Engineer: The target is a response regulator receiver protein from Bacteroidota, with this sequence: MSNTKSKEQLNVLLVGNNPIDLSRTEAGLGQIQNHQVTIETAFDLTSILNRLSKFRPNFILLDDNLGSTGLRLIVQALQEHRKTKDIPVTVLKNSNYIDTINVGVMNYVLKHAITGEVLYTAFMNSLKFKRTQQYLQQAYRKRRGQFMRMVRFQD

The starting design is a 77-residue minibinder: QTFEDIRELYEKAKQIEDPEEKQKTLDAALDVPADMANKIKEEAPDGDLTEEQAERVERELKAFLILKKAKEAILSN

In silico complex, binder last:
């Protein structure tokens, strides 16, 4: 009776270059009880690509200690890569937002506020908005196809 | 009510200095088309939309994409 309730998988690719920060984030992810959490860590683009050969993340966390140049390059690569372009990306930021890095992500979490609840909320919001866009786009394309067939058929 | 509301939100969000509050405000706006999408999905679980539902889908998709772009722009400066 290993599965009393089917838990959804939370497959996190956690990217950072500071083991203490990574460990704190892993501890926060470990507090999440509503999903079965699996975490793979990486520290640069090469290691990310290596992990992607065997690991299918549905959530990506980038630590801003990678630096603004590193973050920008990694975000750009993730947006272009077939396996990751549709996976939500969240940046873990230091509290000083005057130095906000322009890397083109939709979501971030303050490092000082990292808890299981905060990380879970970030994941659930990212997933909700991804699913919303997918549903609306699919429904819209299906309706357009039906409309175009009707117009062409009546001519 | 649609793109005028989005423009007001965009201007309000730009004035918010707290990044967490700014992000919460933009996410709350994205919740509107998200909630509407869920409503339409419940009304038409097989995906066969009425003409009214299809018009709603088009409006909500446009609103969602505009809000998503606005969020990206505001958070990226």
């Amino acid at each position: 009776m290993s599965n009393t309730k089917s838990k959804e998988q939370l497959n996190v690719l956690l990217v950072g270059n500071n083991p203490i920060d990574l460990s704190r984030t892993e501890a926060g992810l470990g507090q999440i009880q509503n999903h079965q959490v699996t975490i793979e860590t990486a520290f640069d683009l090469t290691s990310i690509l290596n992990r992607l050969s065997k690991f299918r993340p549905n959530f990506i966390l980038l630590d801003d200690n990678l630096g603004s140049t590193g973050l920008r390059l990694i975000v750009q690569a993730l947006q272009e890569h077939r396996k990751t372009k549709d996976i939500p990306v969240t940046v873990l930021k230091n509290s000083n937002y005057i130095d906000t890095i322009n890397v083109g992500v939709m979501n971030y979490v303050l490092k000082h506020a990292i808890t299981g609840e905060v990380l879970y909320t970030a994941f659930m919001n990212s997933l909700k908005f991804k699913r919303t866009q997918q549903y609306l786009q699919q429904a819209y394309r299906k309706r357009r196809g039906q409309f175009m067939r009707m117009v062409r058929f009546q001519d | 009510q649609t793109f005028e509301d989005i423009r007001e939100l965009y201007e309000k969000a730009k004035q918010i200095e707290d990044p967490e509050e700014k992000q919460k405000t933009l996410d709350a706006a994205l919740d509107v088309p998200a909630d509407m999408a869920n409503k339409i999905k419940e009304e038409a679980p097989d995906g066969d939309l009425t003409e009214e539902q299809a018009e709603r889908v088009e409006r909500e998709l446009k609103a969602f994409l505009i809000l998503k772009k606005a969020k990206e722009a505001i958070l990226s400066n």

How does it sit?

Analyst: Every structure and binding effect here is computed rather than measured. The binder's second and third helices lie along a target helix. Binder Leu30 and Phe64 meet target Phe129, while binder Val57 and Leu61 cover target Leu136 and Tyr140. Binder Gln23 and Lys71 hydrogen-bond to the target backbone at Tyr108 and Met106. Throughout, any residue numbered above 77 is the target's.

Engineer: What does Q23R/D46N do in the first round?

Analyst: Gln23 hydrogen-bonds to target Asn107 and the Tyr108 backbone, and Asp46 grazes Lys142. Predicted binding is weaker, so the start remains the incumbent. Asn46 gains a backbone hydrogen bond to Lys142, but Arg23 loses both of glutamine's bonds, which may outweigh it.

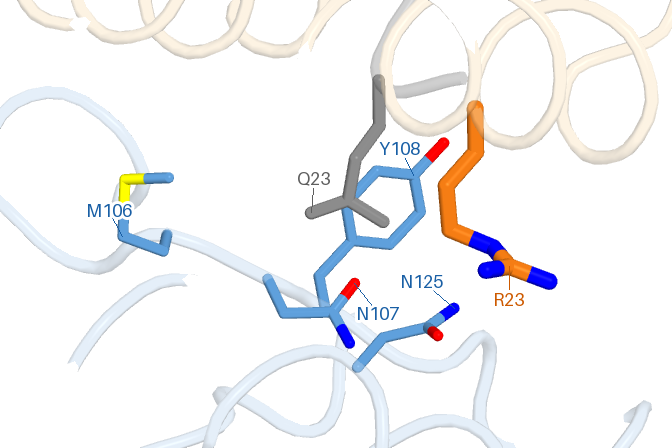
Q23R beside target Asn107 and Tyr108, with the old side chain gray, the new one orange and target residues blue. Throughout, dashed lines are the polar contacts of just the one model drawn; a bond that most other predictions lack is treated as absent in the text.

Engineer: What about A34S/L61F/F64Q?

Analyst: Ala34 and Phe64 contact target Phe129 and Thr132, while Leu61 lies against Leu136, Gln137 and Tyr140. Predicted binding is far weaker, with no reliable placement of the binder. Adding polar groups to a hydrophobic face is a plausible cause, though no substitution is isolated.

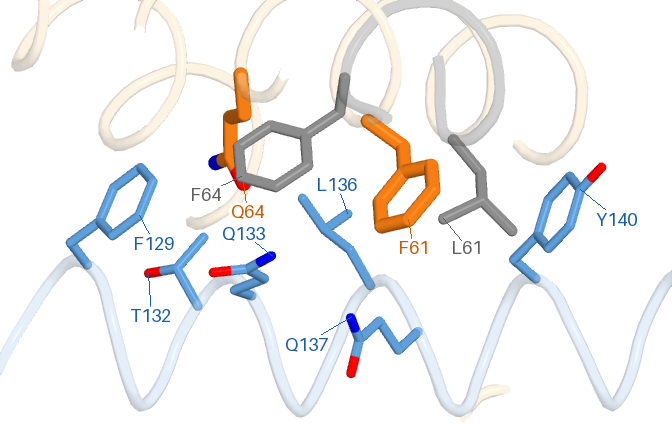
F64Q and L61F near target Phe129, Leu136 and Tyr140.

Engineer: And D27F/D31N?

Analyst: Both aspartates touch target Phe129, and Asp31 forms a salt bridge with Lys128. The pair gives much weaker predicted binding and no dependable pose. Losing the charge pair or crowding Phe129 could be responsible.

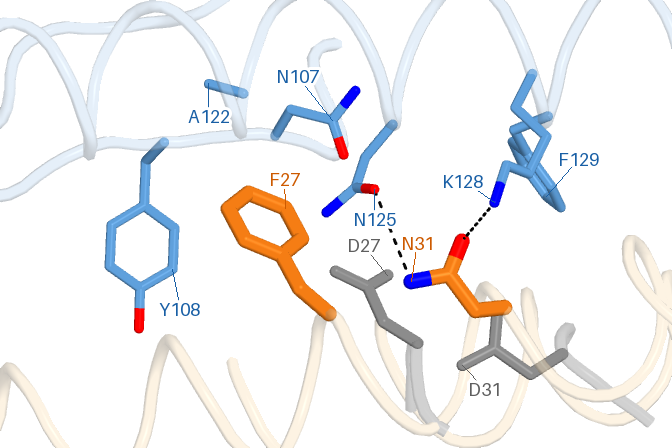
D27F/D31N near target Asn125, Lys128 and Phe129.

Engineer: How does L30I/E58Y fare?

Analyst: Leu30 rests on target Phe129, and Glu58 on Tyr140. Binding is predicted to be far weaker. The complex is too uncertain for contacts to explain why, although isoleucine's branching near the backbone may fit this helix poorly.

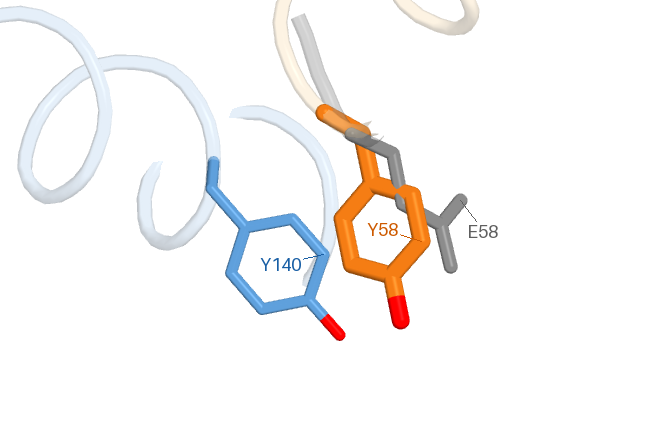
E58Y beside target Tyr140, with the variant laid onto the earlier pose.

Engineer: What happens with D31T/L49N/S76T?

Analyst: Asp31 pairs with target Lys128, Leu49 brushes Tyr135 and Ala139, and Ser76 skims Asn102. Predicted binding is much weaker, and no clear docking emerges. Both variants that neutralize Asp31 suffer, suggesting its charge matters, but each carries other changes.

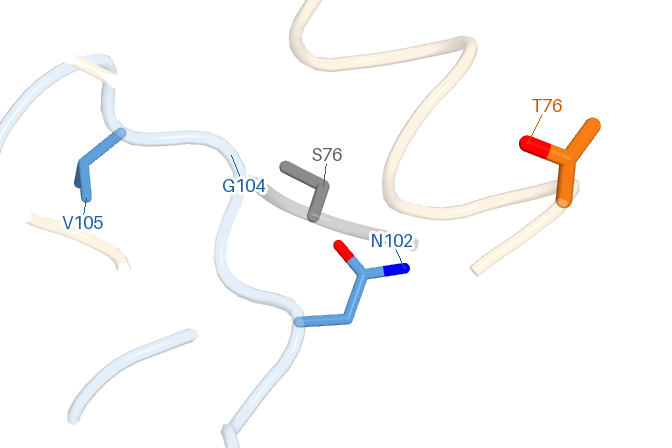
S76T near target Asn102, Gly104 and Val105, with the variant laid onto the earlier pose.

Engineer: What about E60L/S76V?

Analyst: Glu60 lies against target Leu136, and Ser76 just reaches Asn102. Predicted binding is stronger, and this becomes the incumbent. Leu60 keeps the Leu136 contact, and Val76 grazes Ile101. Leucine probably suits that hydrophobic neighbor better than a carboxylate does, though valine may contribute.

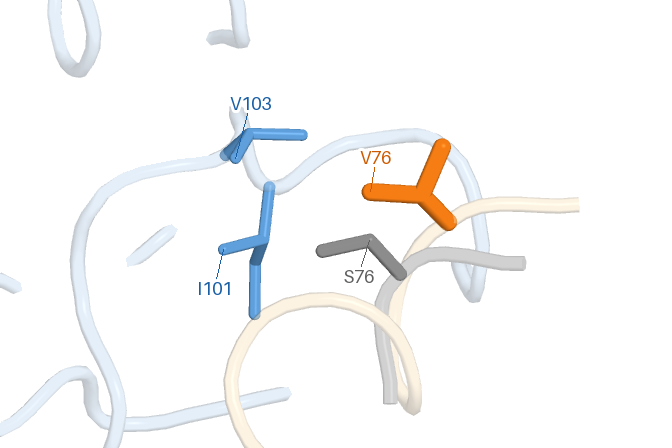
S76V near target Ile101 and Val103, with the old binder laid onto the new pose.

Engineer: On that background, what does E20W/E51W/L75W do?

Analyst: Glu20 touches target Leu110, Glu51 has no consistent partner, and Leu75 meets Lys93 and Tyr108. All three substitutions carry forward, as predicted binding is stronger. Trp20 spreads over Lys93, Tyr108, Val109 and Leu110 and hydrogen-bonds to Asn96. Trp51 leans on Arg143, and Trp75 keeps leucine's partners. Broader coverage of the target's strands may explain the gain.

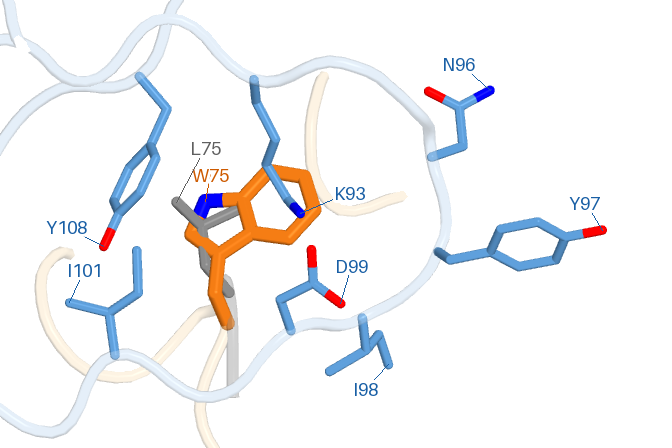
L75W among target Lys93, Asn96 and Tyr108.

Engineer: And Q23T/F64S?

Analyst: Gln23 bonds to the target's Tyr108 backbone, and Phe64 covers Phe129, Thr132 and Gln133. Modelled binding is far weaker, without a trustworthy pose. Both replacements are shorter, so they probably cannot reach those partners.

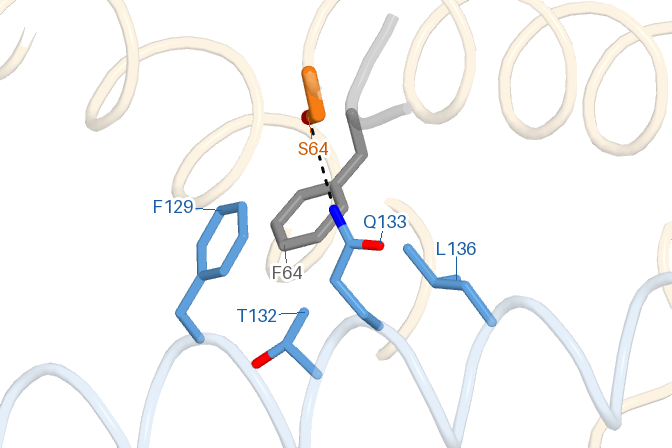
F64S facing target Phe129, Thr132 and Gln133.

Engineer: How about W51E/W75Y?

Analyst: Trp51 rests on target Arg143, and Trp75 on Lys93 and Tyr108. Predicted binding is stronger, making this the incumbent. The restored Glu51 forms a salt bridge with Arg143, while Tyr75 keeps both partners and hydrogen-bonds to Asn96. Binder Asp18 and the Trp20 backbone also bond to Asn96, and Pro19 meets Ile98, although Trp20 leaves Lys93 and Tyr108. Better polar pairing at either site could account for it.

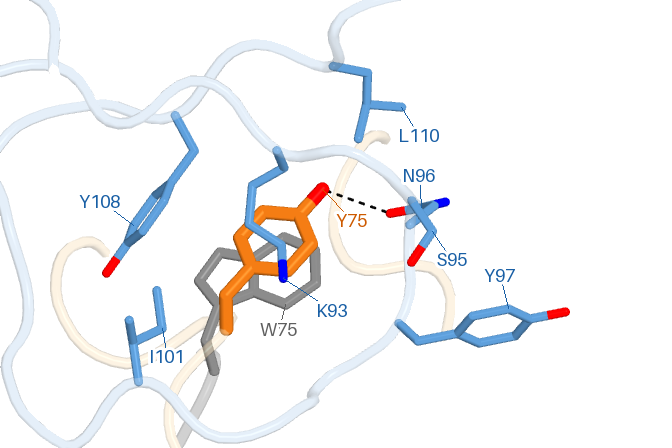
W75Y among target Lys93, Asn96 and Tyr108.

Engineer: What does L30F/K41M give?

Analyst: Leu30 contacts target Phe129, and Lys41 lies along Tyr135. Predicted binding is far weaker. The replacements keep those partners, but the binder shifts, and its residues 18 to 20 lose contacts with Asn96 and Ile98. The larger ring at position 30 may push it out of register.

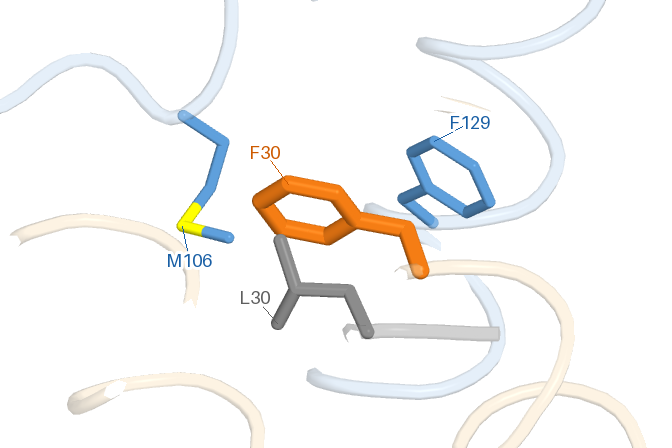
L30F beside target Met106 and Phe129.

Engineer: And Q23Y/F64L?

Analyst: Gln23 bonds to target Asn107 and the Tyr108 backbone, while Phe64 sits on Phe129, Thr132 and Gln133. The prediction is much weaker binding. Leu64 retains those neighbors and Tyr23 still bonds to Asn107, but the Tyr108 bond disappears, along with contacts to Asn96 and Ile98. Tyrosine's geometry or leucine's smaller surface could be at fault.

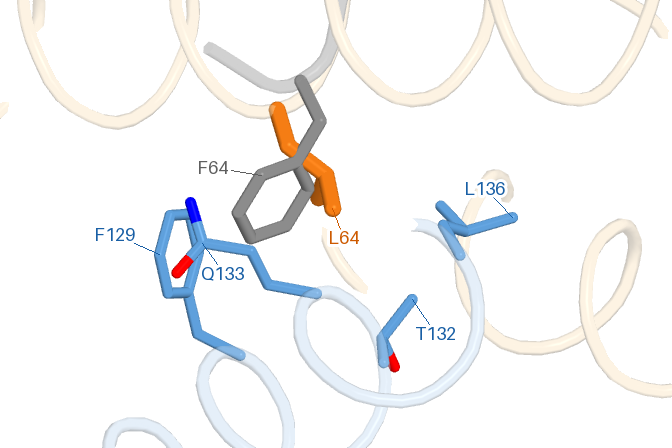
F64L facing target Phe129, Thr132 and Gln133.

Engineer: What about K41L/Y75Q?

Analyst: Lys41 touches target Tyr135, and Tyr75 engages Lys93, Asn96 and Tyr108. Computed binding comes out far weaker. Leu41 still meets Tyr135, but Gln75 finds no lasting partner and the pose moves. Losing the ring is a likely cause, though both variants replacing Lys41 shift, so lysine may matter too.

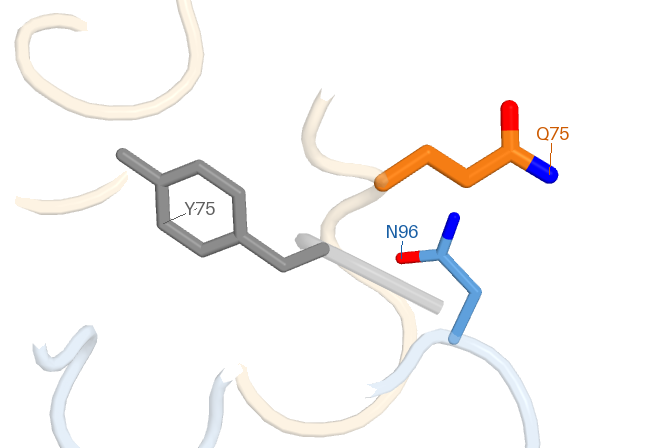
Y75Q near target Asn96, with the old binder laid onto the new pose.

Engineer: How does A37T/L61F compare?

Analyst: Ala37 contacts target Tyr135 and Leu136, and Leu61 contacts Leu136, Gln137 and Tyr140. Predicted binding is essentially unchanged, so the incumbent stays. Thr37 adds Thr132 while Phe61 gives up Tyr140, perhaps an even trade. This suggests L61F alone does not explain the second round.

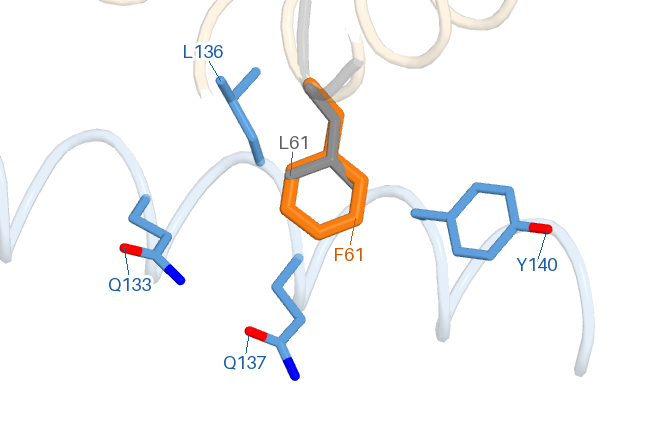
L61F near target Leu136, Gln137 and Tyr140.

Engineer: What happens with P19Y/E72T?

Analyst: Pro19 rests on target Ile98. Glu72 touches Gly104 and Val105 and makes a backbone hydrogen bond with Tyr108. Binding is predicted to be much weaker. Tyr19 only skims Tyr108, Thr72 touches it without that bond, and two bonds to Asn96 vanish. Both substitutions may loosen the hold on the target's loop.

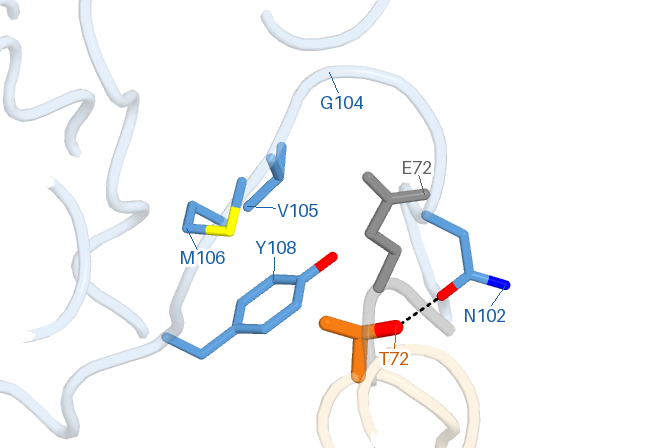
E72T near target Gly104, Val105 and Tyr108.

Engineer: And D18K/P19L?

Analyst: Asp18 hydrogen-bonds to target Asn96, and Pro19 meets Ile98. Here predicted binding is weaker. Lys18 has no stable contact, Leu19 hardly reaches Ile98, and Trp20 loses its backbone bond to Asn96. Proline's rigidity may help position the start of this helix.

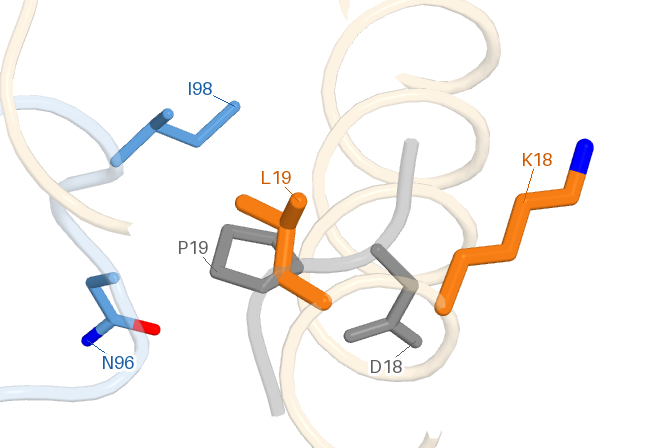
D18K/P19L beside target Asn96 and Ile98.

Engineer: What does A37L/I74F do?

Analyst: Ala37 sits against target Tyr135 and Leu136, and Ile74 against Tyr108. The result is far weaker predicted binding. Leu37 keeps its neighbors, but Phe74 leaves Tyr108 and merely brushes Ile98, while binder Asp48 loses its salt bridge to Lys142. The extra bulk may disturb how the helices seat.

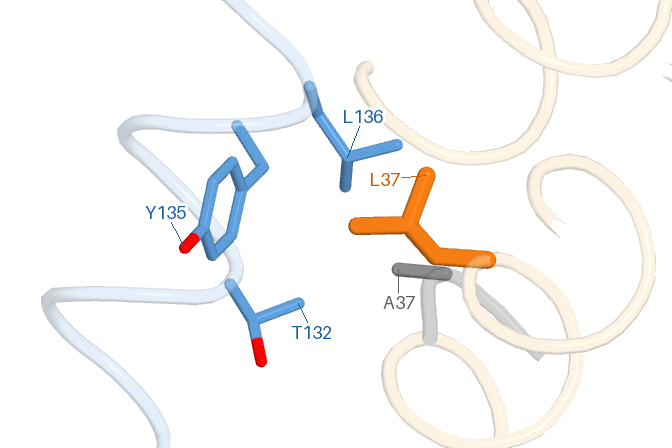
A37L near target Thr132, Tyr135 and Leu136.

Engineer: How about D18Y/G47Q?

Analyst: Asp18 bonds to target Asn96, and Gly47 makes a backbone hydrogen bond with Lys142. Predicted binding is about the same, and the incumbent holds. Tyr18 loses its bond, but binder Glu21 picks up Asn96, and Gln47 lies against Tyr135, Ala139 and Lys142. The new contacts seem to offset the lost ones.

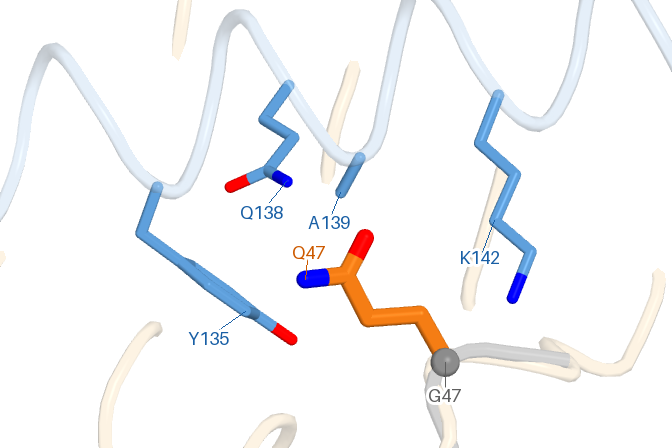
G47Q near target Tyr135, Ala139 and Lys142.

Engineer: And W20E/Q23R/K71V?

Analyst: Trp20 covers target Val109 and Leu110, Gln23 bonds to Asn107 and Tyr108, and Lys71 bonds to the Met106 backbone. Predicted binding is far weaker. Glu20 and Arg23 make only glancing contacts, and Val71 has no regular partner. Together they probably release much of the grip around this strand.

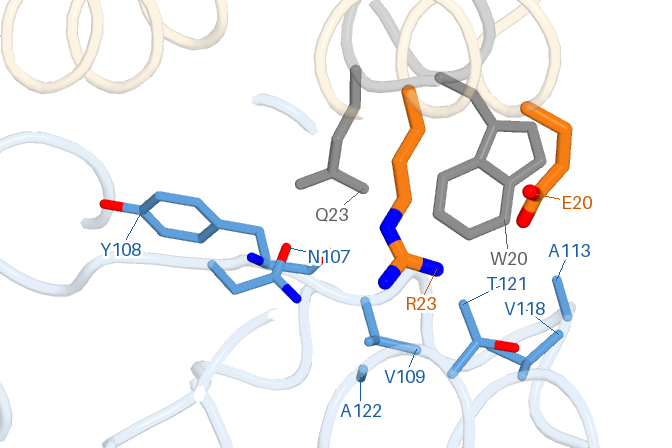
W20E and Q23R near target Asn107, Tyr108 and Ala113, with the old binder laid onto the new pose.

Engineer: Which design is best overall?

Analyst: The incumbent from the ninth round, which carries E20W/E60L/L75Y/S76V. Its predicted binding is far stronger than the start's, and its interface is modelled with confidence.

Its sequence is: QTFEDIRELYEKAKQIEDPWEKQKTLDAALDVPADMANKIKEEAPDGDLTEEQAERVERLLKAFLILKKAKEAIYVN

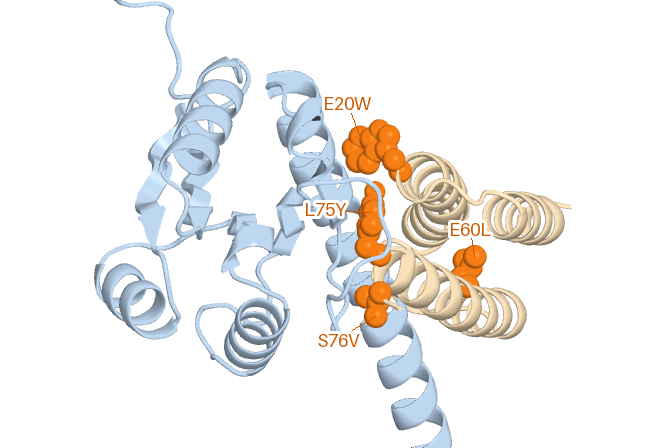
The final complex, with the target pale blue, the binder pale orange and side chains that differ from the start as orange spheres.

Engineer: What does this target want from a binder?

Analyst: Along the target helix from Phe129 to Tyr140, the predictions favor a fitted hydrophobic face: Leu30, Val57, Leu60 and Phe64, a small residue at 37, and leucine or phenylalanine at 61. Around it, they favor acidic Asp31, Asp48 and Glu51 opposite target Lys128, Lys142 and Arg143.

At the target's strands and loop, they favor aromatic Trp20 and Tyr75, Pro19 against Ile98, and Gln23 and Lys71 bonding to the target backbone. Binder positions 18 and 47 appear more tolerant.

The predictions disfavor variants that replace Gln23 or Leu30, shrink Phe64, neutralize Asp31, put glutamine at 75, or enlarge 37 and 74 together. Because the substitutions come in groups, each single-position preference remains an inference.